# Reading a Nanobody Interface, One Edit at a Time

The surface at issue is a patch of helices and connecting loops that mixes nonpolar side chains, aromatic rings and positive charges. It belongs to guanine nucleotide-binding protein-like 3 homolog, from Opisthokonta, and the sequence shown may be only one domain of it. The binder is a nanobody, a single antibody domain that reaches its target mainly through three loops, CDR1, CDR2 and CDR3.

Target sequence: MILASGPMSDASVALKNAVRVESLDDPITPVEAILSRCDKRQIMLKYNIPDFDDTMEFLSLVSKNQGKVKKGGVPDREASARIVLQDWNGGKIKYFTHPPEL

Starting nanobody: QVQLQESGGGLVQAGGSLRLSCAASGSVPLILLAGWYRQAPGKQRELLASIRYGGVADYADSVKDRFTISRDNAKNTVYLQINSLKPEDTAVYYCNSLIVLRSGSVGDYWGQGTQVTVSS

This is the structural model for those sequences.
């Protein structure tokens, strides 16, 4: 038993996270759900971007700031969405929530 | 269609422990956030603990020394170990999951609640 224990467990979770996010047909819609739970100011600081009005603008800003662009300089919003989802799953994005009224 | 099934509640003496489970049924590709809440009579529902797909857990200050949230991604099940129970922990405990389907659609799902009653 050489590779078995806790670090392997953590690495396995990280790998499964990446595989699960990669398997989504649409990674953009879940980012919208994440943004609705986050303080916009903290998100702007996290990704070093200016203010934004919606999810598509957010992803465009993140894409350009991180160099995730397609030919012709078009933002690769899906690539950035997958990165944001991985950051969320890994706890790198702070959120706040109040108990649901439901 | 996704459903959450809770189990593990019941009557327990003060100082005792319970392990609550919340199993998601159906096709569940990704749970972005799972959480446990409780609501005592006459009080607002409060968040106790939450856990993300990657295993990162967050706790309310009131319970962080006694409660532990964990998950088994293979079983799509989230657990809350509640130790050193006190009468003031008596409440209905609810699980909640923010689930992303393969299509990208996002749903916010709740269990029906499980009663935890702590006697002195």
């Amino acid at each position: 038993m050489i590779l078995a224990s806790g670090p392997m467990s953590d690495a396995s979770v990280a790998l499964k996270n990446a595989v699960r996010v990669e398997s989504l047909d649409d990674p953009i819609t879940p980012v919208e759900a994440i943004l609705s739970r986050c303080d916009k100011r903290q998100i702007m600081l996290k990704y070093n971007i200016p203010d934004f009005d919606d999810t598509m603008e957010f992803l465009s800003l993140v894409s350009k700031n991180q160099g995730k662009v397609k030919k012709g300089g078009v933002p690769d919003r899906e690539a950035s969405a997958r990165i944001v989802l991985q950051d969320w799953n890994g706890g790198k994005i702070k959120y706040f929530t109040h108990p649901p009224e439901l | 269609q996704v459903q959450l099934q809770e189990s593990g509640g019941g009557l327990v003496q003060a100082g005792g422990s319970l392990r609550l489970s919340c199993a998601a049924s159906g096709s569940v590709p990704l749970i972005l956030l799972a959480g446990w809440y409780r609501q005592a009579p006459g009080k607002q529902r409060e968040l106790l603990a939450s856990i993300r797909y990657g295993g990162v857990a967050d706790y309310a200050d009131s319970v962080k020394d006694r409660f532990t949230i964990s998950r088994d991604n293979a079983k799509n099940t989230v657990y809350l170990q509640i130790n050193s129970l006190k009468p003031e922990d008596t409440a209905v405990y609810y699980c909640n999951s923010l689930i992303v389907l393969r299509s990208g659609s996002v749903g916010d799902y709740w269990g029906q609640g499980t009663q935890v009653t702590v006697s002195s």

Numbering runs sequentially along each chain and follows no antibody scheme. Structures and outcomes alike came from a structure prediction model, not from measurement, and real binding may differ.

In the starting model, CDR1 leucines L32 and L33 lay against the target's I34, W88 and Y95. In CDR2, R52 and Y53 covered the target's W88, N89 and R20. In CDR3, V100 and V106 met the target's P30, while D108 formed a salt bridge with the target's R37. This design was the first baseline. Each mutant below was compared with the baseline of its moment and replaced it only if it ranked better.

## 1. L33H

This mutant carried one edit, L33H, in CDR1. It was predicted to bind far more weakly, so the baseline stayed. L33 had packed against the target's W88 and Y95. With histidine there, the model found no reliable placement, so there were no new contacts to compare. A likely reason is that histidine, being more polar, suited this largely nonpolar contact less well than leucine.

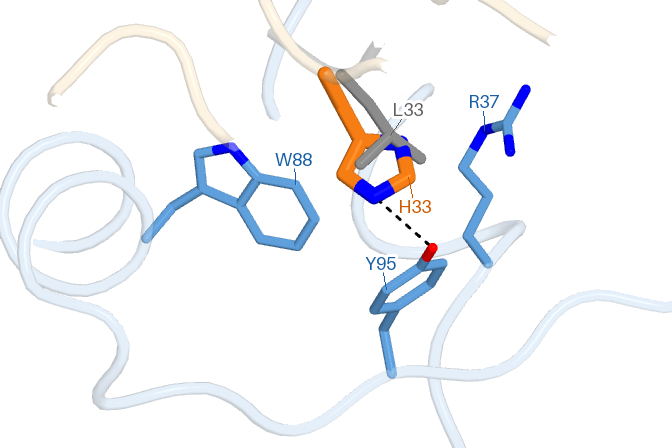
L33H beside target residues R37, W88 and Y95, with the old side chain in gray, the new one in orange and the target in blue. Only one of the repeated predictions is pictured each time, with dashes for its possible hydrogen bonds; a bond that most other predictions lack is treated as absent in the text.

## 2. L30M

The single edit was L30M, also in CDR1. The modelled interaction got stronger, and this mutant became the baseline. L30 had made only glancing contact with the target's R20, L24 and N89, whereas M30 packed against R20. Methionine's longer, flexible side chain probably helped it reach that neighbor.

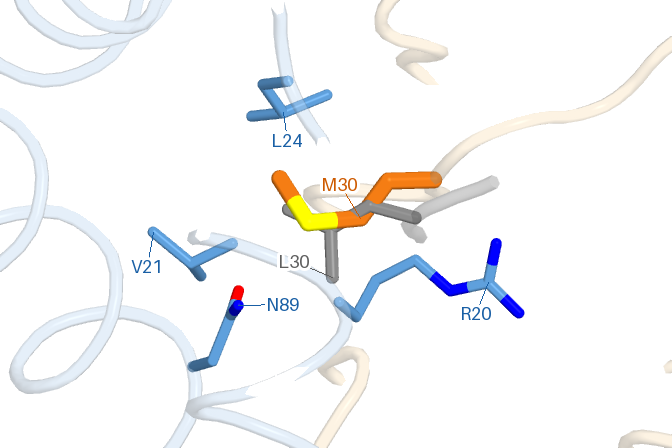
L30M, with target residues R20, V21, L24 and N89.

## 3. M30L with G104N

Two edits came together: M30L, which restored the starting leucine, and G104N in CDR3. The mutant was predicted to bind more weakly and was set aside. L30 packed against the target's L24 instead of R20, and N104 packed against the target's D26. The binder also shifted, losing hydrogen bonds from P29 to R20, S50 to Y95 and G54 to N89. Those losses fit the result, but the pair cannot show which edit was responsible.

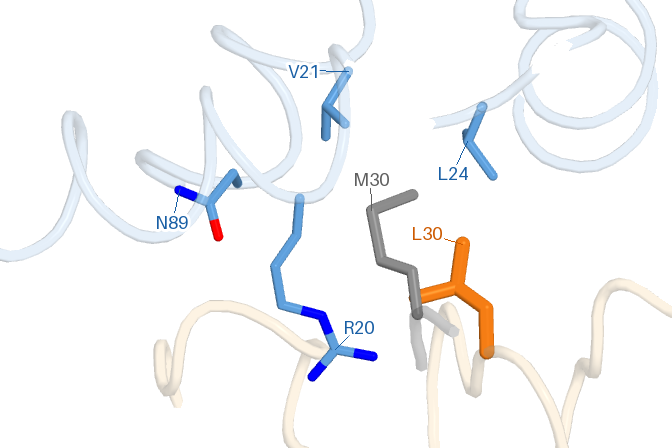
M30L, with target residues R20, V21, L24 and N89.

## 4. Y53N

Y53N changed one CDR2 residue. The computed interaction became weaker, and the baseline was kept. Y53 had packed against the target's N17, R20 and N89 and hydrogen-bonded to R20. N53 hydrogen-bonded to both N17 and R20 but packed only on N89, and M30 lost its packing on R20. The smaller, more polar asparagine probably covered the target less well, despite its hydrogen bonds.

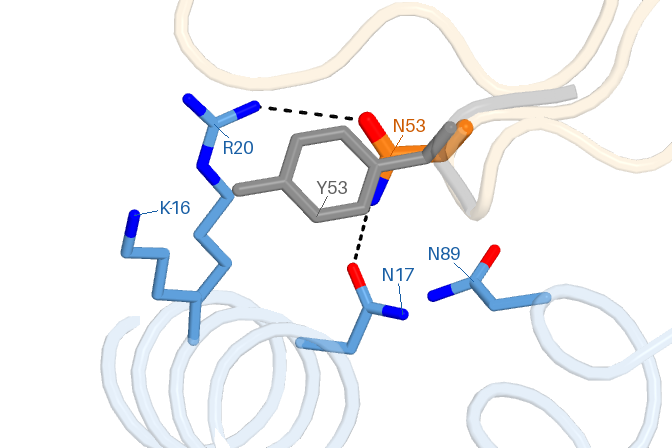
Y53N, with target residues K16, N17, R20 and N89.

## 5. L32K with G104A

Here L32K in CDR1 was joined by G104A in CDR3. The mutant was expected to bind far more weakly, and it did not replace the baseline. L32 had packed against the target's I34 and W88, and its backbone had hydrogen-bonded to W88. G104 had only brushed the target's D26, T29 and P30. No dependable pose emerged for the mutant, and this pairing alone could not separate the two edits.

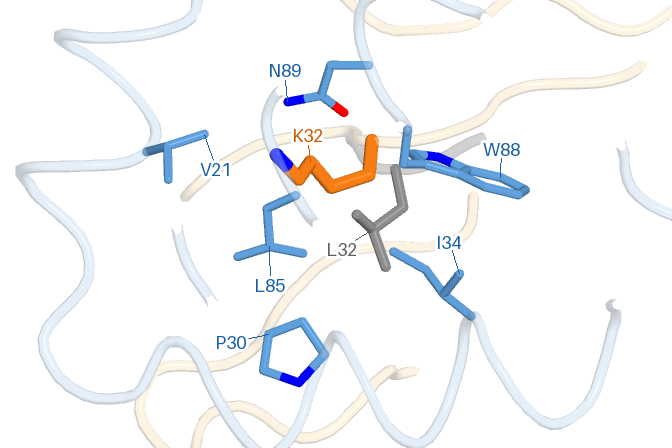
L32K, laid onto the earlier design's pose, with target residues V21, P30, I34, L85, W88 and N89.

## 6. L32K

This time L32K was tested by itself. The modelled interaction was again much weaker, so the baseline did not change. The lysine alone was enough to leave the model without a trustworthy pose. The inference is simple: a positively charged side chain is a poor replacement for leucine against nonpolar I34 and the ring of W88 on the target.

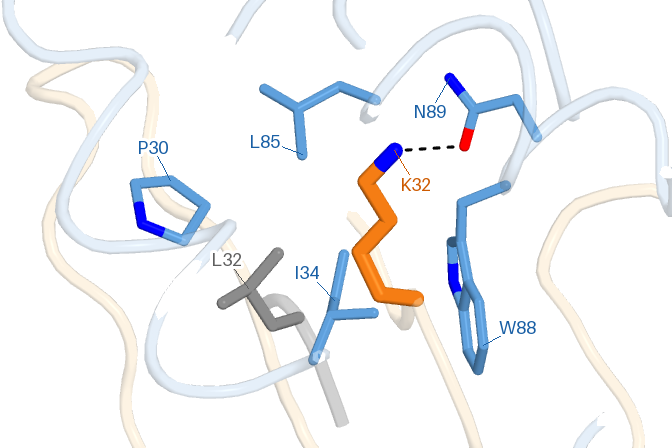
L32K, with target residues P30, I34, L85, W88 and N89.

## 7. R52P with G54S

Two CDR2 edits were made, R52P and G54S. Together they were predicted to bind more tightly, and the mutant became the new baseline. R52 had hydrogen-bonded to the backbone of the target's W88 and I93 and packed against several residues. P52 kept only the packing on W88 and Y95. G54 lost its backbone hydrogen bond to N89, and S54 made only light contact. Elsewhere, backbone hydrogen bonds appeared from V56 to the target's Y95 and from S103 to its D26. The contacts do not fully explain the gain, nor do they divide it between the edits.

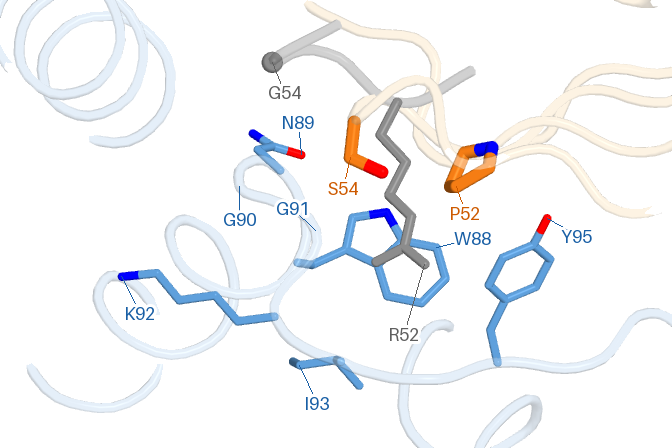
R52P and G54S, with target residues W88, N89, G90, G91, K92, I93 and Y95.

## 8. M30L with P52R

Both edits, M30L and P52R, put back a starting residue. The mutant was predicted to bind far more weakly, and the baseline remained in place. R52 regained its hydrogen bonds to the backbone of the target's W88 and I93, and D108 formed a salt bridge with R37. Against that, Y53 lost its hydrogen bond to R20, and the backbone bonds from V56 and S103 disappeared. Extra contacts at one position did not guarantee a better whole, and the blame cannot be divided between the edits.

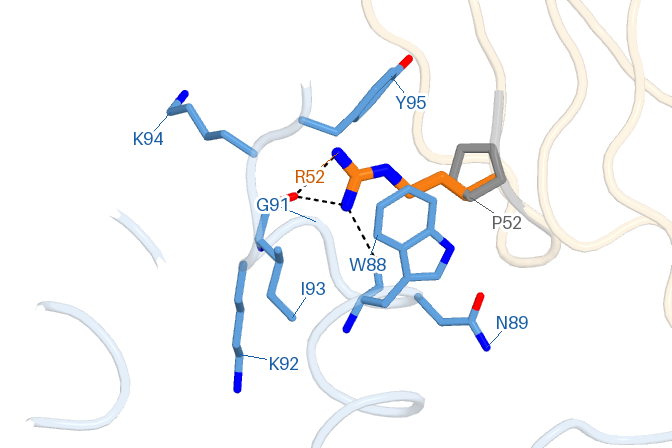
P52R, with the old binder laid onto the new pose and target residues W88, N89, G91, K92, I93, K94 and Y95.

## 9. I51Y with Y53F

I51Y and Y53F were neighboring edits in CDR2. The modelled interaction got weaker, leaving the baseline as it was. Y51 touched the target's Y95 as lightly as I51 had. F53 held no steady contact, whereas Y53 had packed against R20 and N89 and hydrogen-bonded to R20. Phenylalanine lacks tyrosine's hydroxyl, which plausibly accounts for the lost hydrogen bond, though I51Y may also have contributed to the result.

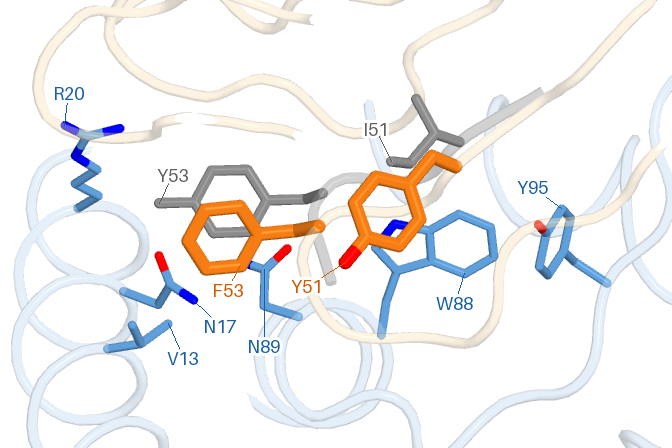
Y53F and I51Y, with target residues V13, N17, R20, W88, N89 and Y95.

## 10. P29K with Y53L and V100K

This mutant combined P29K in CDR1, Y53L in CDR2 and V100K in CDR3. It was predicted to bind much more weakly and was not carried forward. P29 had hydrogen-bonded through its backbone to the target's R20 and packed on L24, while V100 had packed on L24 and P30. No reliable pose replaced those contacts. The two lysines may have been unfavorable, as they brought positive charge to a nonpolar area near R20, but the three edits were not separated.

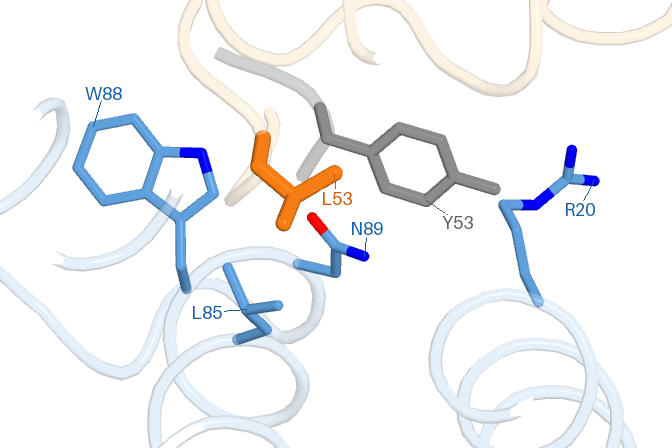
Y53L, laid onto the earlier design's pose, with target residues R20, L85, W88 and N89.

## 11. L33F with D58N and G104N

The edits were L33F in CDR1, D58N in CDR2 and G104N in CDR3. The computed interaction weakened greatly, and the baseline stood. F33 packed against the target's R37, W88 and Y95, where L33 had packed only on Y95. N58 gained hydrogen bonds and packing with Y95. N104 had no steady contact, and S103 lost its backbone bond to D26. The added contacts run against the result, so they leave it largely unexplained.

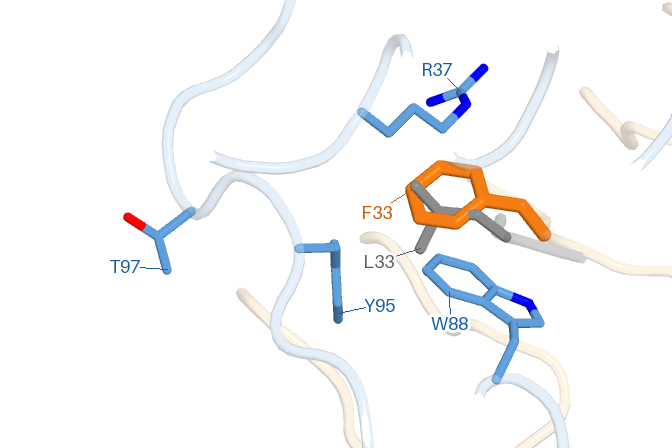
L33F, with target residues R37, W88, Y95 and T97.

## 12. S54H with V100L

S54H in CDR2 was paired with V100L in CDR3. The mutant was expected to bind far more weakly, and the baseline was retained. S54 had only grazed the target's W88, N89, G90 and G91, while V100 had packed on L24 and P30. The model gave no dependable placement for the mutant. Both new side chains were larger, so crowding is possible, but the contacts cannot confirm it.

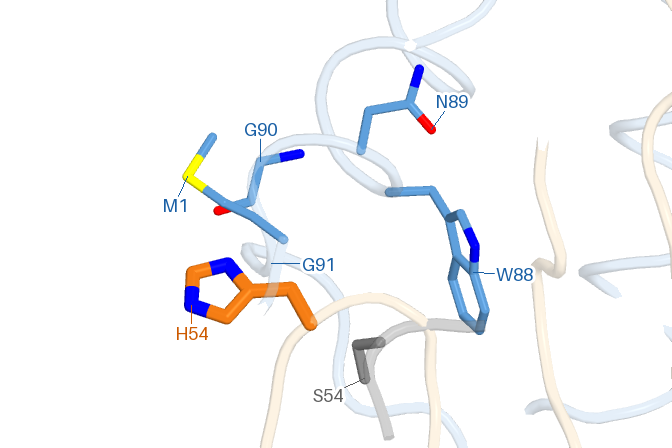
S54H, with target residues M1, W88, N89, G90 and G91.

## 13. S50K with V100L and S103R

Three edits were combined: S50K in CDR2, with V100L and S103R in CDR3. The modelled interaction became much weaker, and the mutant was dropped. S50 had hydrogen-bonded to the target's Y95 and T97, but K50 only packed on Y95. L100 kept the contacts with L24 and P30 and added V19. R103 lost the backbone bond to D26, and the whole binder shifted. Losing the serine's hydrogen bonds may have hurt, although the other edits could have contributed.

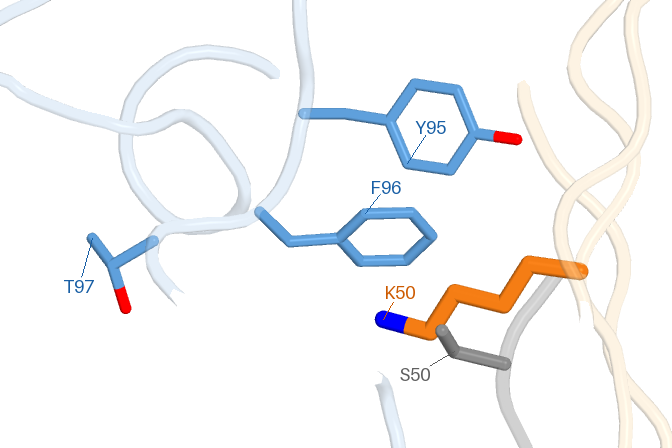
S50K, with target residues Y95, F96 and T97.

## 14. G104N

G104N was now tried alone on the current baseline. It was predicted to bind far more weakly, so nothing was carried forward. G104 had made only slight contact with the target's D26, T29 and P30, and the model found no reliable pose for N104. Glycine has no side chain beyond a hydrogen, so asparagine's added bulk may have been hard to accommodate.

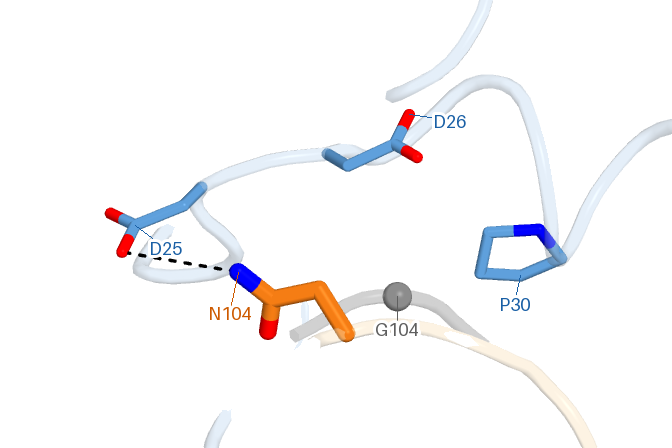
G104N, with target residues D25, D26 and P30.

## 15. V56N with S103P

V56N in CDR2 came with S103P in CDR3. The mutant was predicted to bind more weakly, and the baseline held. V56 and S103 had made backbone hydrogen bonds to the target's Y95 and D26, and both were lost, as was one from R102 to D25. D108 gained a salt bridge with R37. The lost bonds may have outweighed that gain, but the two edits cannot be judged separately.

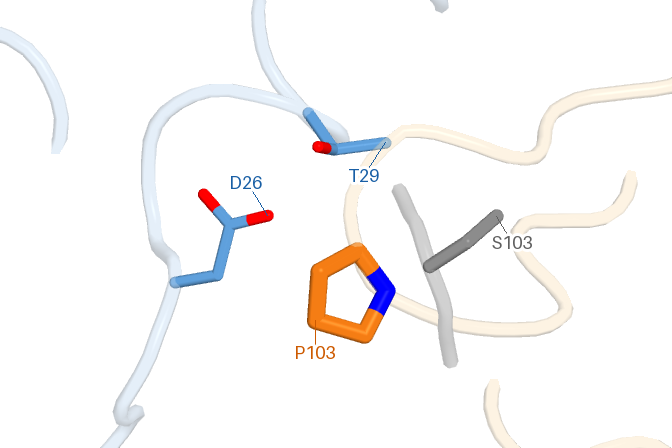
S103P, with the old binder laid onto the new pose and target residues D26 and T29.

## 16. L33I with G104D and V106I

The edits were L33I in CDR1, with G104D and V106I in CDR3. The computed interaction was far weaker, and the baseline was unchanged. I33 packed against the target's R37, W88 and Y95, more widely than L33 had. D104 found no steady contact, and I106 only skimmed T29, P30 and A33, where V106 had packed. Placing negative D104 near the target's negative D26 may have been unfavorable, but the result belongs to all three edits.

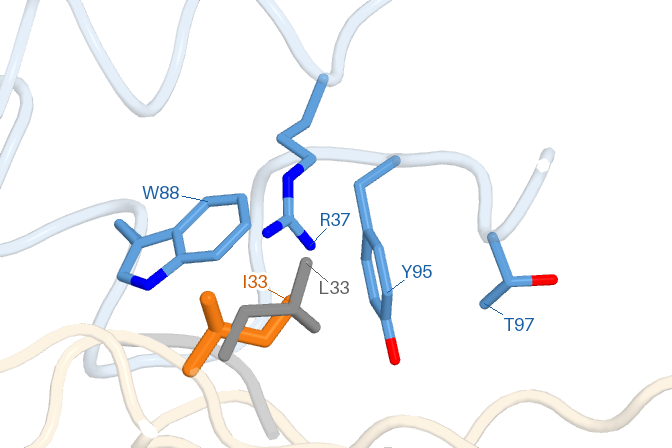
L33I, with target residues R37, W88, Y95 and T97.

## 17. P29L with Y53L and S105N

This mutant joined P29L in CDR1, Y53L in CDR2 and S105N in CDR3. It was predicted to bind more tightly and replaced the baseline. L29 kept the packing on the target's L24 but lost the backbone bond to R20. L53 gave up Y53's hydrogen bond to R20, packed on N17, W88 and N89, and hydrogen-bonded to N17 through its backbone. N105 only touched T29, while D108 regained its salt bridge with R37. Leucine's nonpolar side chain may have suited the ring of W88, but the gain cannot be assigned to any one edit.

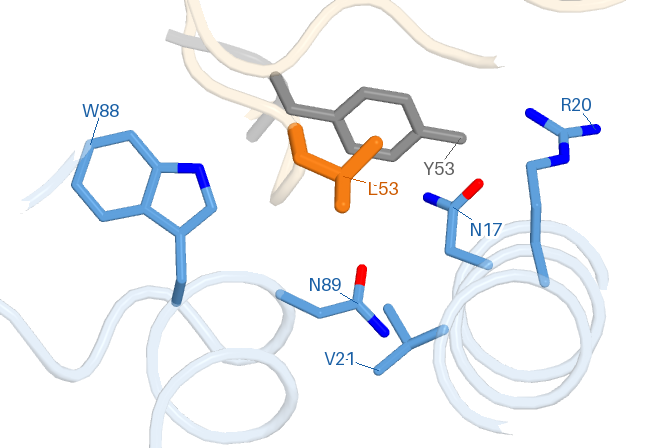
Y53L, with target residues N17, R20, V21, W88 and N89.

## The final design

The last mutant was the overall best. Its modelled interaction was far stronger than that of the starting design, from which it differed by P29L, L30M, R52P, Y53L, G54S and S105N.

Final nanobody: QVQLQESGGGLVQAGGSLRLSCAASGSVLMILLAGWYRQAPGKQRELLASIPLSGVADYADSVKDRFTISRDNAKNTVYLQINSLKPEDTAVYYCNSLIVLRSGNVGDYWGQGTQVTVSS

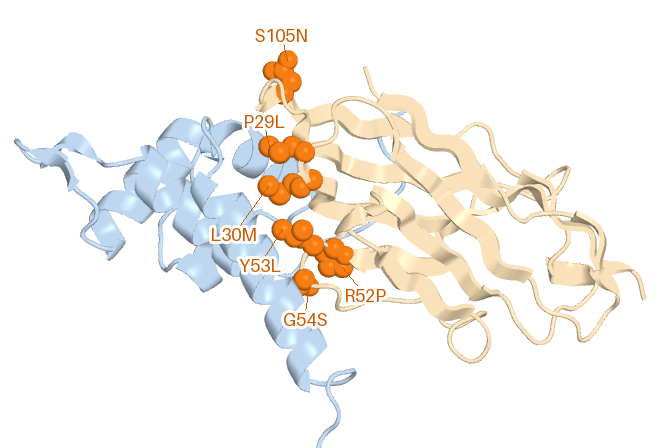
The whole final complex, with the target in pale blue, the binder in pale orange and the side chains that differ from the start as orange spheres.

## What this target wants from a binder

The predictions favored a nonpolar CDR1. Position 32 gave the clearest lesson: leucine served against the target's P30, I34 and W88, and lysine was much weaker even alone. At 33, leucine beat histidine directly, while phenylalanine and isoleucine failed only in company. Methionine at 30 improved on leucine when tested alone. At 29, leucine appeared in the best design and lysine in a failed one, both among other edits.

In CDR2, the predictions favored proline at 52 with serine at 54, tested as a pair. At 53, asparagine was weaker by itself. Leucine was part of the best design but also of a failed mutant carrying two lysines, so its own effect remains open. Serine at 50 offered hydrogen bonds to the target's Y95, and its replacement by lysine failed alongside other edits.

In CDR3, glycine at 104 was best left alone: asparagine failed by itself, and alanine and aspartate failed in combinations. Valine at 100 and 106 supplied modest nonpolar packing near the target's P30, and no replacement there was part of an improvement. D108 could pair with the target's positive R37, but that salt bridge also appeared in weaker mutants, so it was no guarantee of success.

Above all, the predictions advised against placing charge in the nonpolar CDR1 contact, adding a side chain at 104, or judging a design by its number of contacts.